Substitutions in a minibinder against an adenine-specific DNA methyltransferase

The target was a site-specific DNA-methyltransferase (adenine-specific) from Paenibacillaceae.

Target sequence: MTSVRRVSSLDLNNSHPHSVISYIGGKSQLIPNIVPIITYAANTYGLSKYYELCGGGARMLLNMPVTLFEHRVYNDLDLGLCKLFACLGDKRYLYDLMALLEDLGCSEEVFLQAKHAREFETRMLARGRVECELDRVLAAAYTFILAMQSRAADMNTFDNNRVRDRKRLRSYFKRVHQLDRFFPTLKDVEITHGDCLELLDWVGSRGDSFAYIDPPYIPDSMVNENHYGERSWVLEDHVNLVNKLLFTNMKVALSGYDNDCYDRLIKAGWQRLYLKNVHVSSSASGRRKQEYIWINFPIPYSLIEEVSLIDYIEY

Starting binder sequence: MPYYPGAKDGNAVPIRFSVEKVFYYALRKGNRATLYEEKDGEKKLLSSEKVPPTYKSIFEFLEKYFE

The two are predicted to dock like this:
């Protein structure tokens, strides 16, 4: 590190979003749309605290100025993700994690070791009375391996192209060797492990806080009885979220695909923004659904033009 | 120093974990899985069994032990 910056060691003017891992449901394409909205709210309302309630790949946290909020919280239900981001923000474990990842390498054997290790932890915890945890550095390494060595970041299926393509293999180790670049951003982030709806109950009355919420969903290609950390929501979960959001004192940005239960937010005075620059790609099932964001605070028209397609749907 | 030195160099990956605040160290070498309790830097042998030489077998061994 050749210079010290109060914003971040990461170059926030880079058009390519910063990320630690690939993550299913990640919102990297939406960072140029969402981070300006978060920034506006923080400055306009003098907010001091930020919550990434369904943290995942930590997309917004990694791409905002570290000085924007006095306190930043990453929360996720996946203990392995929590341990990964905690290790990256802690010099006691950061270099042990990087060394372990280098030594483990990239192979189907290592991927399956990681998969079986997380399955073991899950089965032990499911026995109800047994508090069982993998060592934090080991759990962090295996979580990174599952995310980065899997097909489409599904954490389930080893991607043979990682080892058969020299450029992809080299890119994997380049990522491992650069993991310490995230320390300045993550060192002051509080990591919590829990249900985002429960955390919202605990903090939802705070008037000094911003919450970004990207709830889990069921992707078309993802149903697996053995999938560690399966956290897809059903309609009832979305209804519960809406019930809590109707009474929150936080400033909130909720991202996701349209859901009829979110119409209640609109009736309560929330705005829905049609996010621009979202790439619509075809899949086996056809077009992907359009991404939206719901916010409970007004923004100036110039910001809407910057981050949104004005309420217009084209076929 | 790496917490898991030599993981790639022909040693089985040591599995460190805790159950109810008790710390354990387990590893597989070839056809033998071994479990230790780890306390104050010392390892006390708890179990050692023949297992298939697969990446899955150590976890099956551990699940059996904690059954």

All structures and changes in binding described here were predicted, not measured.

Step 1. The predicted affinity conferred by glutamate in place of the binder's Lys56 and isoleucine in place of Glu67 exceeded that of the starting design. Helical position 56 lay against the target's His116 with either side chain. At the binder's C-terminus, Glu67 had only grazed the target's Arg127, whereas isoleucine settled against Met124 and Gly128. The added nonpolar contact may have helped, but neither substitution was tested alone. Both were carried forward in what became the current lead.

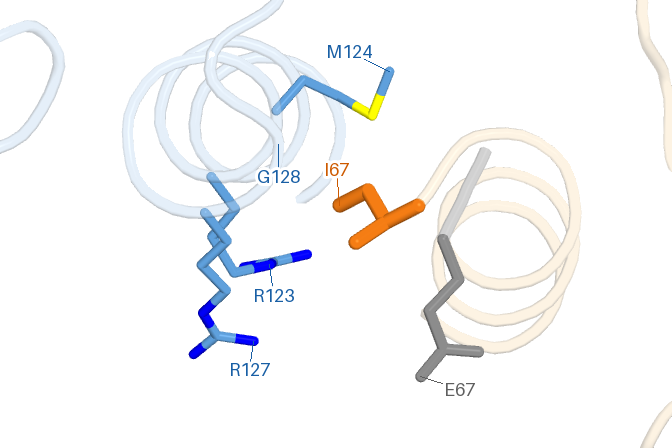
Isoleucine in place of Glu67 near the target's Arg123, Met124, Arg127 and Gly128, with the old side chain gray, the new one orange and target residues blue. Throughout, dashed lines are the polar contacts of just the one model drawn; the text goes by what most predictions agree on, which may be fewer bonds.

Step 2. With arginine in place of Pro2 and alanine in place of Leu62, one would expect the binder to hold the target far more weakly than the current lead did. No reliable binding arrangement emerged. Pro2, in a loop, had made no lasting contact, but Leu62 in the binder's helix had rested on the target's Phe120. Shortening it to alanine probably removed useful hydrophobic packing, although Arg2 could have contributed.

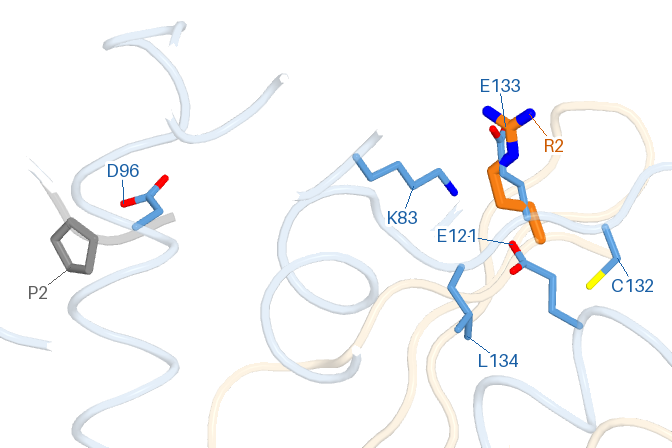
Arginine in place of Pro2, overlaid on the earlier pose, with target residues including Cys132, Glu133 and Leu134.

Step 3. With proline in place of Tyr55, the binder may well have bound the target more avidly. Tyrosine, in the loop just before the binder's helix, had touched the target's Glu109 and Leu112, while proline sat against Leu112 and Gln113. Elsewhere, the binder's Val19 reached the target's Met124. A compact, rigid ring may fit this spot better and steady the start of the helix. This variant became the current lead.

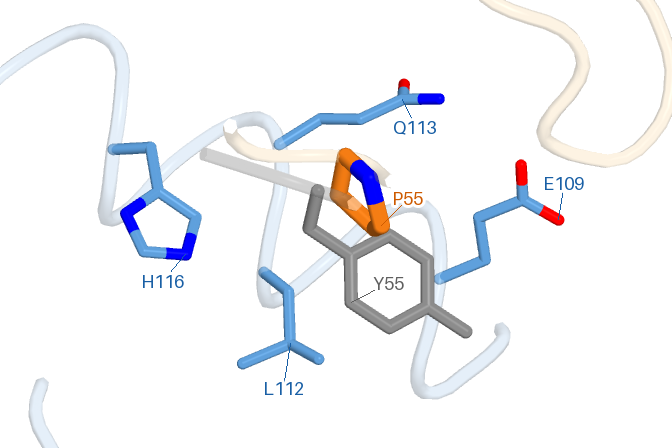
Proline in place of Tyr55 beside the target's Glu109, Leu112, Gln113 and His116.

Step 4. Glutamate in place of Lys29 with leucine in place of Phe66 was predicted to be a strongly affinity-reducing change. Position 29, on the binder's second strand, made no steady contact in either form. Leu66 kept phenylalanine's contact with the target's Met124 and added a backbone hydrogen bond to Arg129, but the binder's Val19 and Ile67 both came away from Met124. The smaller side chain may have loosened this hydrophobic cluster, though the charge reversal could also have mattered.

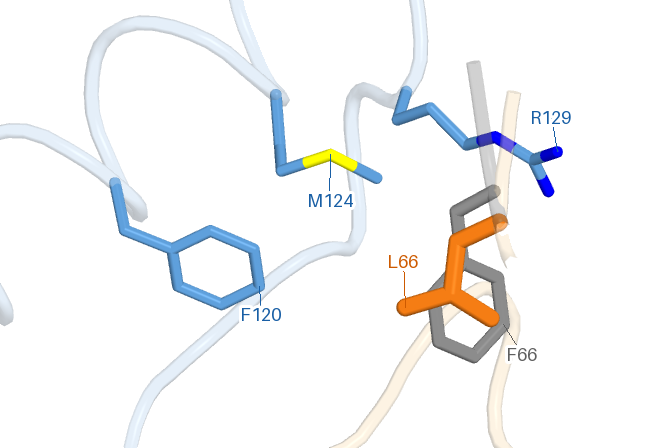
Leucine in place of Phe66 with the target's Phe120, Met124 and Arg129.

Step 5. The computed affinity conferred by lysine in place of Pro2 and arginine in place of Glu63 trailed far behind that of the current lead. The complex could not be modelled with confidence. Pro2 had no stable partner, whereas Glu63 in the binder's helix had leaned on the target's Phe120 and formed a salt bridge with Arg123. Arginine would replace that attraction with repulsion, a likely explanation that the paired substitution left unproven.

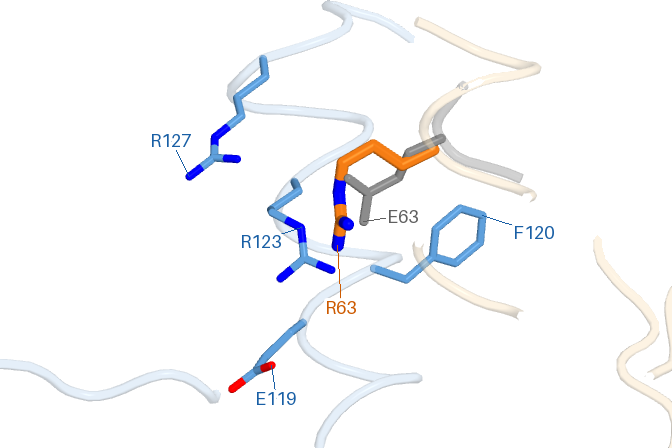
Arginine in place of Glu63, overlaid on the earlier pose, with the target's Glu119, Phe120, Arg123 and Arg127.

Step 6. Given serine in place of Ala7 and asparagine in place of Gly10, one would expect the binder to hold the target about as tightly as before. Ala7 had only brushed the target's Asp103 and Leu104, and neither new side chain found a steady partner. These loop positions seemed to tolerate small polar residues without benefiting, and the current lead was retained.

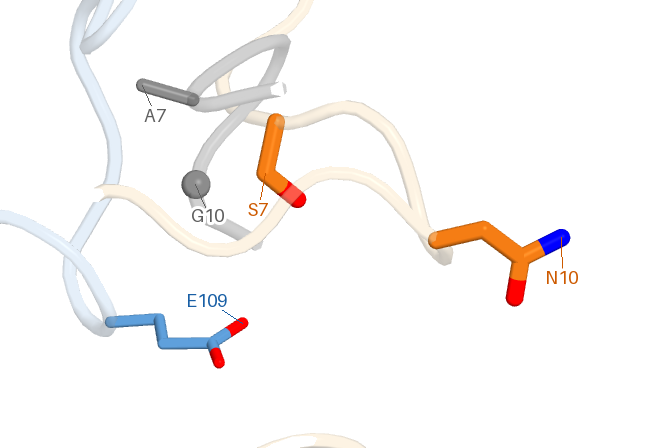
Serine in place of Ala7 and asparagine in place of Gly10, with the old binder overlaid on the new pose and the target's Glu109 drawn.

Step 7. With tryptophan in place of Ile15 and methionine in place of Phe59, the binder may well have bound far less avidly. Ile15, on the binder's first strand, had packed against the target's Leu138. Tryptophan instead lay on His116, Ala117 and Phe120, the surface that Phe59 had covered from the binder's helix. Met59 kept His116 and Phe120 but shifted from Ala117 toward Glu119 and Arg123. The bulky indole appeared to have rearranged the interface, and a flexible methionine may have been a poor substitute for a flat ring.

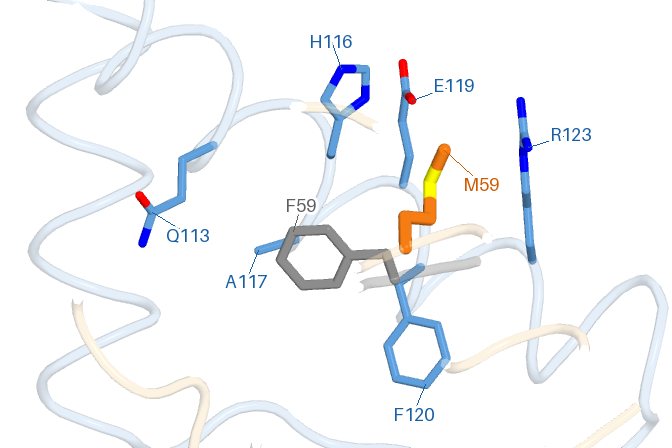
Methionine in place of Phe59 among target residues including His116, Ala117, Glu119, Phe120 and Arg123.

Step 8. In the models, histidine in place of Arg16 with arginine in place of Glu63 was a severely affinity-reducing change. No dependable complex was obtained. The binder's Arg16 had hydrogen-bonded to the target's Asp135 backbone to backbone, which histidine could in principle also do. Suspicion therefore fell more on the lost salt bridge to the target's Arg123, since step 5 shared that substitution and that outcome.

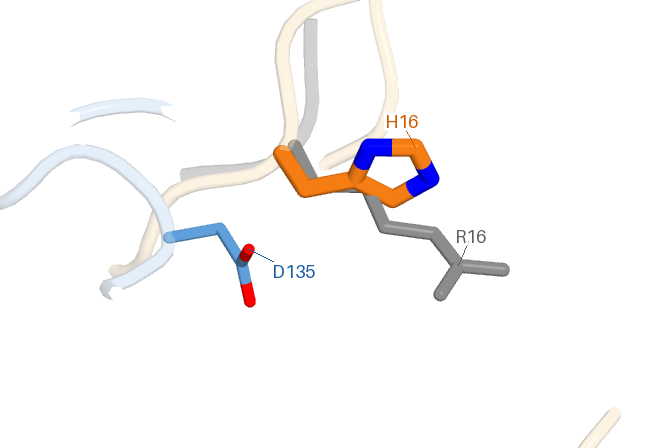
Histidine in place of Arg16, overlaid on the earlier pose, beside the target's Asp135.

Step 9. The predicted affinity conferred by glycine in place of Ala7 and valine in place of Arg16 roughly equalled that of the current lead. Gly7 made only glancing contact, now with the target's Glu109. Val16, a residue well suited to strands, preserved the backbone hydrogen bond to the target's Asp135 and also packed against it. The pairing apparently did not need arginine's charge. Neither substitution was kept.

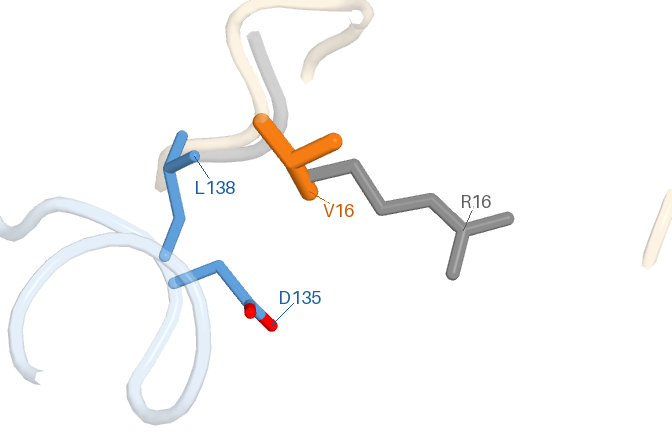
Valine in place of Arg16 with the target's Asp135 and Leu138.

Step 10. With leucine in place of Pro55 and valine in place of Phe59, one would expect much weaker binding. The binder could not be placed convincingly on the target. Pro55 had fitted against the target's Leu112 and Gln113, and Phe59 against His116, Ala117 and Phe120. Valine is short and favors helices less, so it probably could not fill the ring's place, but the loss of proline may have added to the cost.

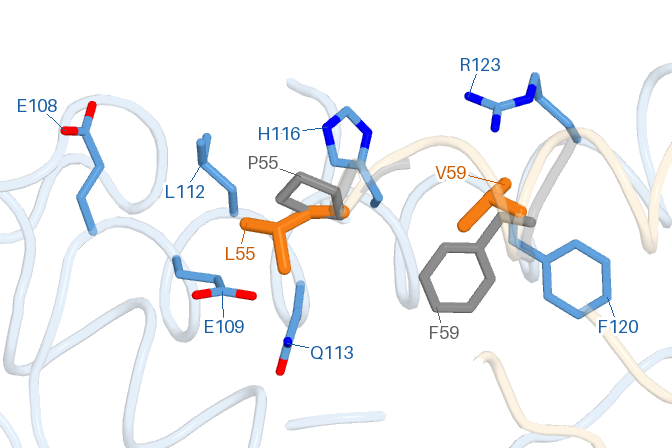
Valine in place of Phe59 and leucine in place of Pro55, overlaid on the earlier pose, with target residues including Leu112, Gln113, His116 and Phe120.

Step 11. With leucine in place of Met1 and histidine in place of Phe59, the binder may well have bound much less avidly. The prediction settled on no trustworthy arrangement. Met1 had made no persistent contact, which made position 59 the likelier cause. Histidine offers a ring, but a smaller and more polar one, presumably ill suited to the target's Ala117 and Phe120.

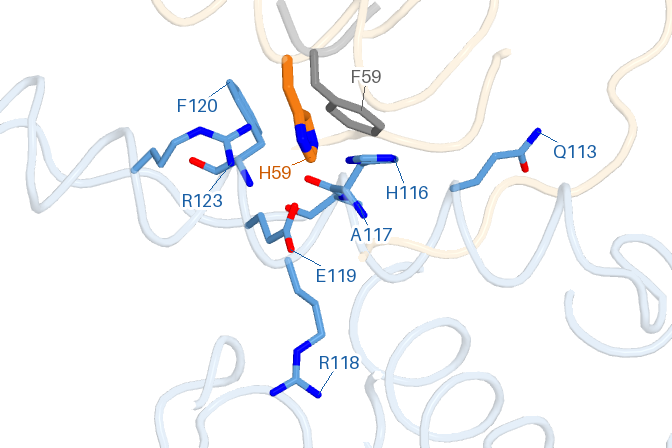
Histidine in place of Phe59, overlaid on the earlier pose, with target residues including His116, Ala117 and Phe120.

Step 12. Tyrosine in place of Pro55 with methionine in place of Phe59 was computed to be a sharply affinity-reducing change. Tyr55 returned to the target's Glu109 and Leu112, giving up Gln113, and Met59 touched the same target residues as phenylalanine had. Step 3 had already favored proline over tyrosine. The larger difference here suggested that methionine carried its own cost, which the contacts alone did not explain.

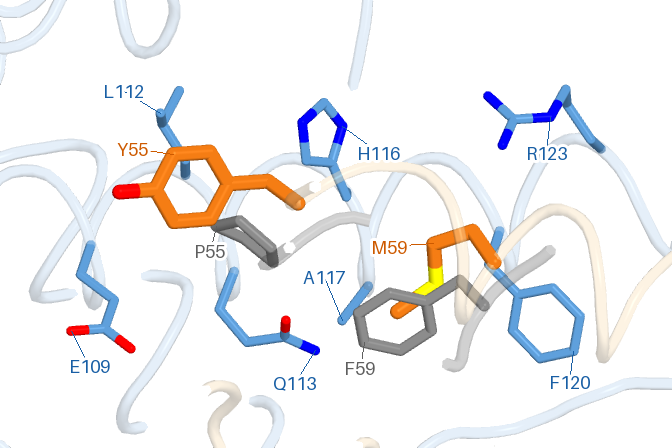
Methionine in place of Phe59 and tyrosine in place of Pro55, with target residues including Glu109, Leu112, His116 and Phe120.

Step 13. The modelled affinity conferred by leucine in place of Pro14 and leucine in place of Pro55 trailed that of the current lead. Position 14, on the binder's first strand, lost its faint contact with the target's Leu138. Leu55 kept Leu112 and Gln113 and added His116, yet the binder's Val19 lost Met124. Extra reach may not have compensated for proline's rigidity. The milder outcome than in step 10 also hinted that Val59 had done much of the damage there.

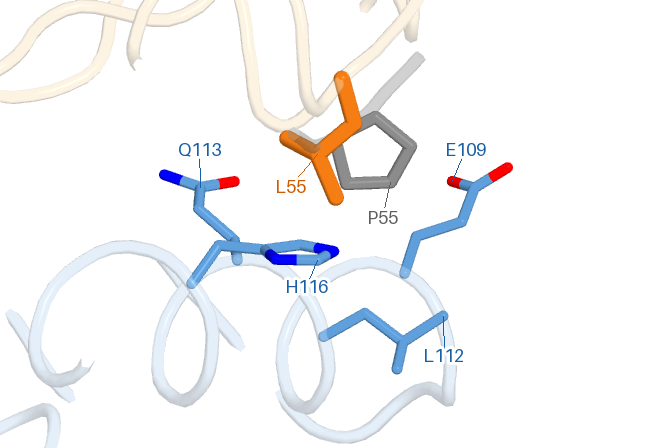
Leucine in place of Pro55 beside the target's Glu109, Leu112, Gln113 and His116.

Step 14. With glutamine in place of Pro14 and glutamate in place of Lys39, one would expect the binder to hold the target more tightly. Gln14 only skimmed the target's Leu138, as proline had, and position 39 on the binder's third strand had no steady contact before or after. The binder's Pro55 gained contact with the target's Glu109. Direct contacts did not explain the result, though removing a proline may have regularized the first strand. Both substitutions passed into the current lead.

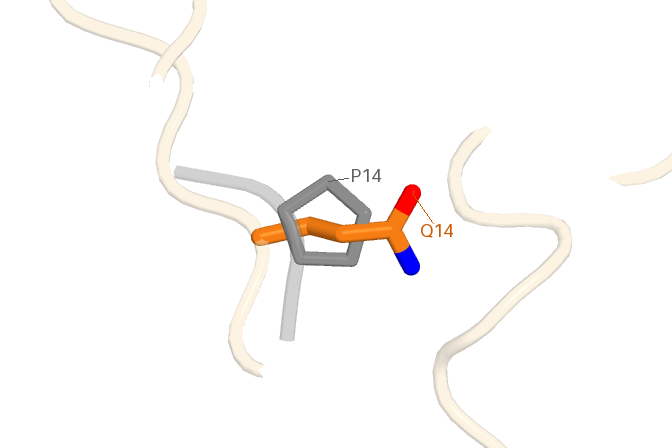
Glutamine in place of Pro14, with no target residue close enough to be drawn.

Step 15. With glutamate in place of Lys21 and methionine in place of Phe59, the binder may well have bound far less avidly. No credible complex was found. Lys21, in a loop, had lightly touched the target's Glu131, already close to the binder's Glu20, so another negative charge could have been repelled. Methionine again removed the ring from the target's His116, Ala117 and Phe120, and either substitution could have been responsible.

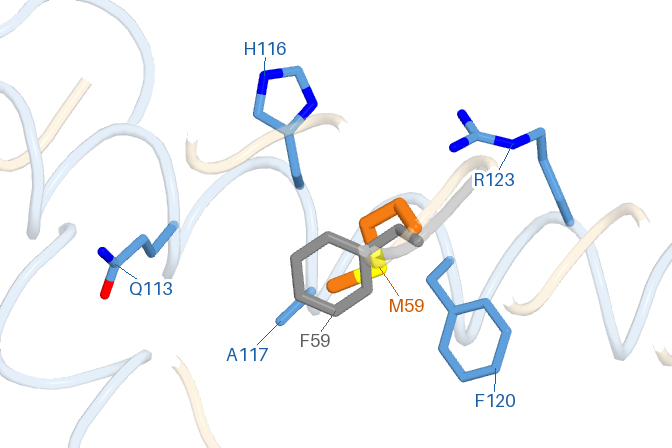
Methionine in place of Phe59, overlaid on the earlier pose, with target residues including His116, Ala117 and Phe120.

Step 16. Histidine in place of Pro55 was, by prediction, a strongly affinity-reducing change. It kept contact with the target's Glu109 and Leu112 but lost Gln113. Backbone hydrogen bonds from the binder's Asp9 and Gly10 to the target's Asp103 and Gln113 also disappeared, as did the packing of the binder's Tyr3 on Asp135. As with tyrosine, a larger ring seemed to fit poorly here, and the effect spread to the binder's N-terminal loop.

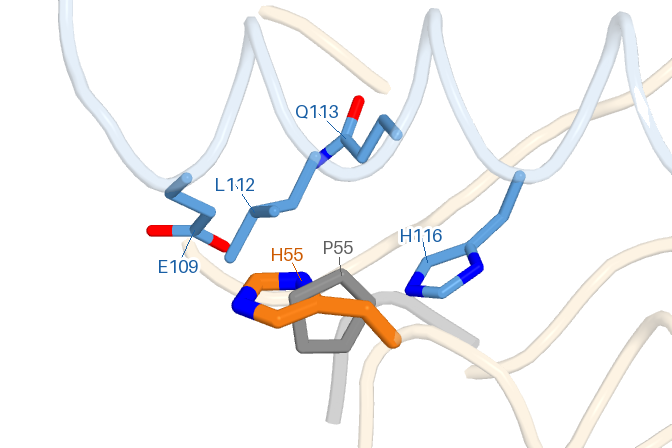
Histidine in place of Pro55 beside the target's Glu109, Leu112, Gln113 and His116.

The best design overall came from step 14 and carried Gln14, Glu39, Pro55, Glu56 and Ile67. Its interface was modelled with confidence, and its predicted binding was far better than that of the starting design.

Final binder sequence: MPYYPGAKDGNAVQIRFSVEKVFYYALRKGNRATLYEEEDGEKKLLSSEKVPPTPESIFEFLEKYFI

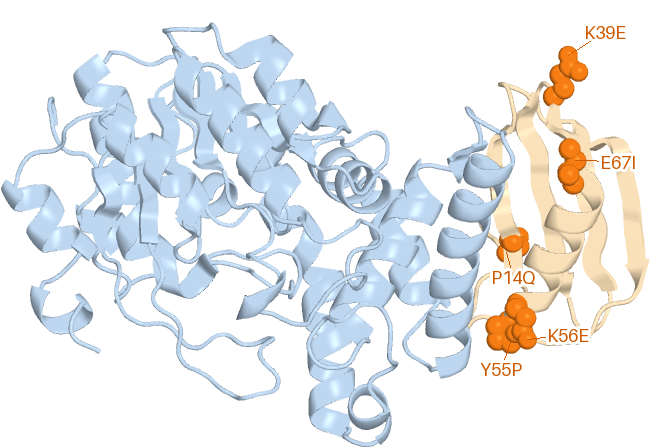
The final complex, with the target pale blue, the binder pale orange and side chains that differ from the start as orange spheres.

The predictions favored hydrophobic cover for the target's helical surface from His116 to Met124: phenylalanine at binder positions 59 and 66 and leucine at 62, supported by the untested Phe17 and Val19. They also favored glutamate at 63 opposite the target's Arg123, isoleucine at 15 against Leu138, and backbone pairing of binder residues 16, 18 and 20 with the target's Asp135, Glu133 and Glu131. The clearest preference, and the only one isolated by single substitutions, was for compact proline at 55 against the target's Leu112 and Gln113. Binder positions 7, 10 and 16 tolerated some variation. On the evidence of mostly paired substitutions, the predictions argued against larger residues at 55, replacing Phe59, shrinking Leu62 or Phe66, tryptophan at 15, and a positive charge at 63.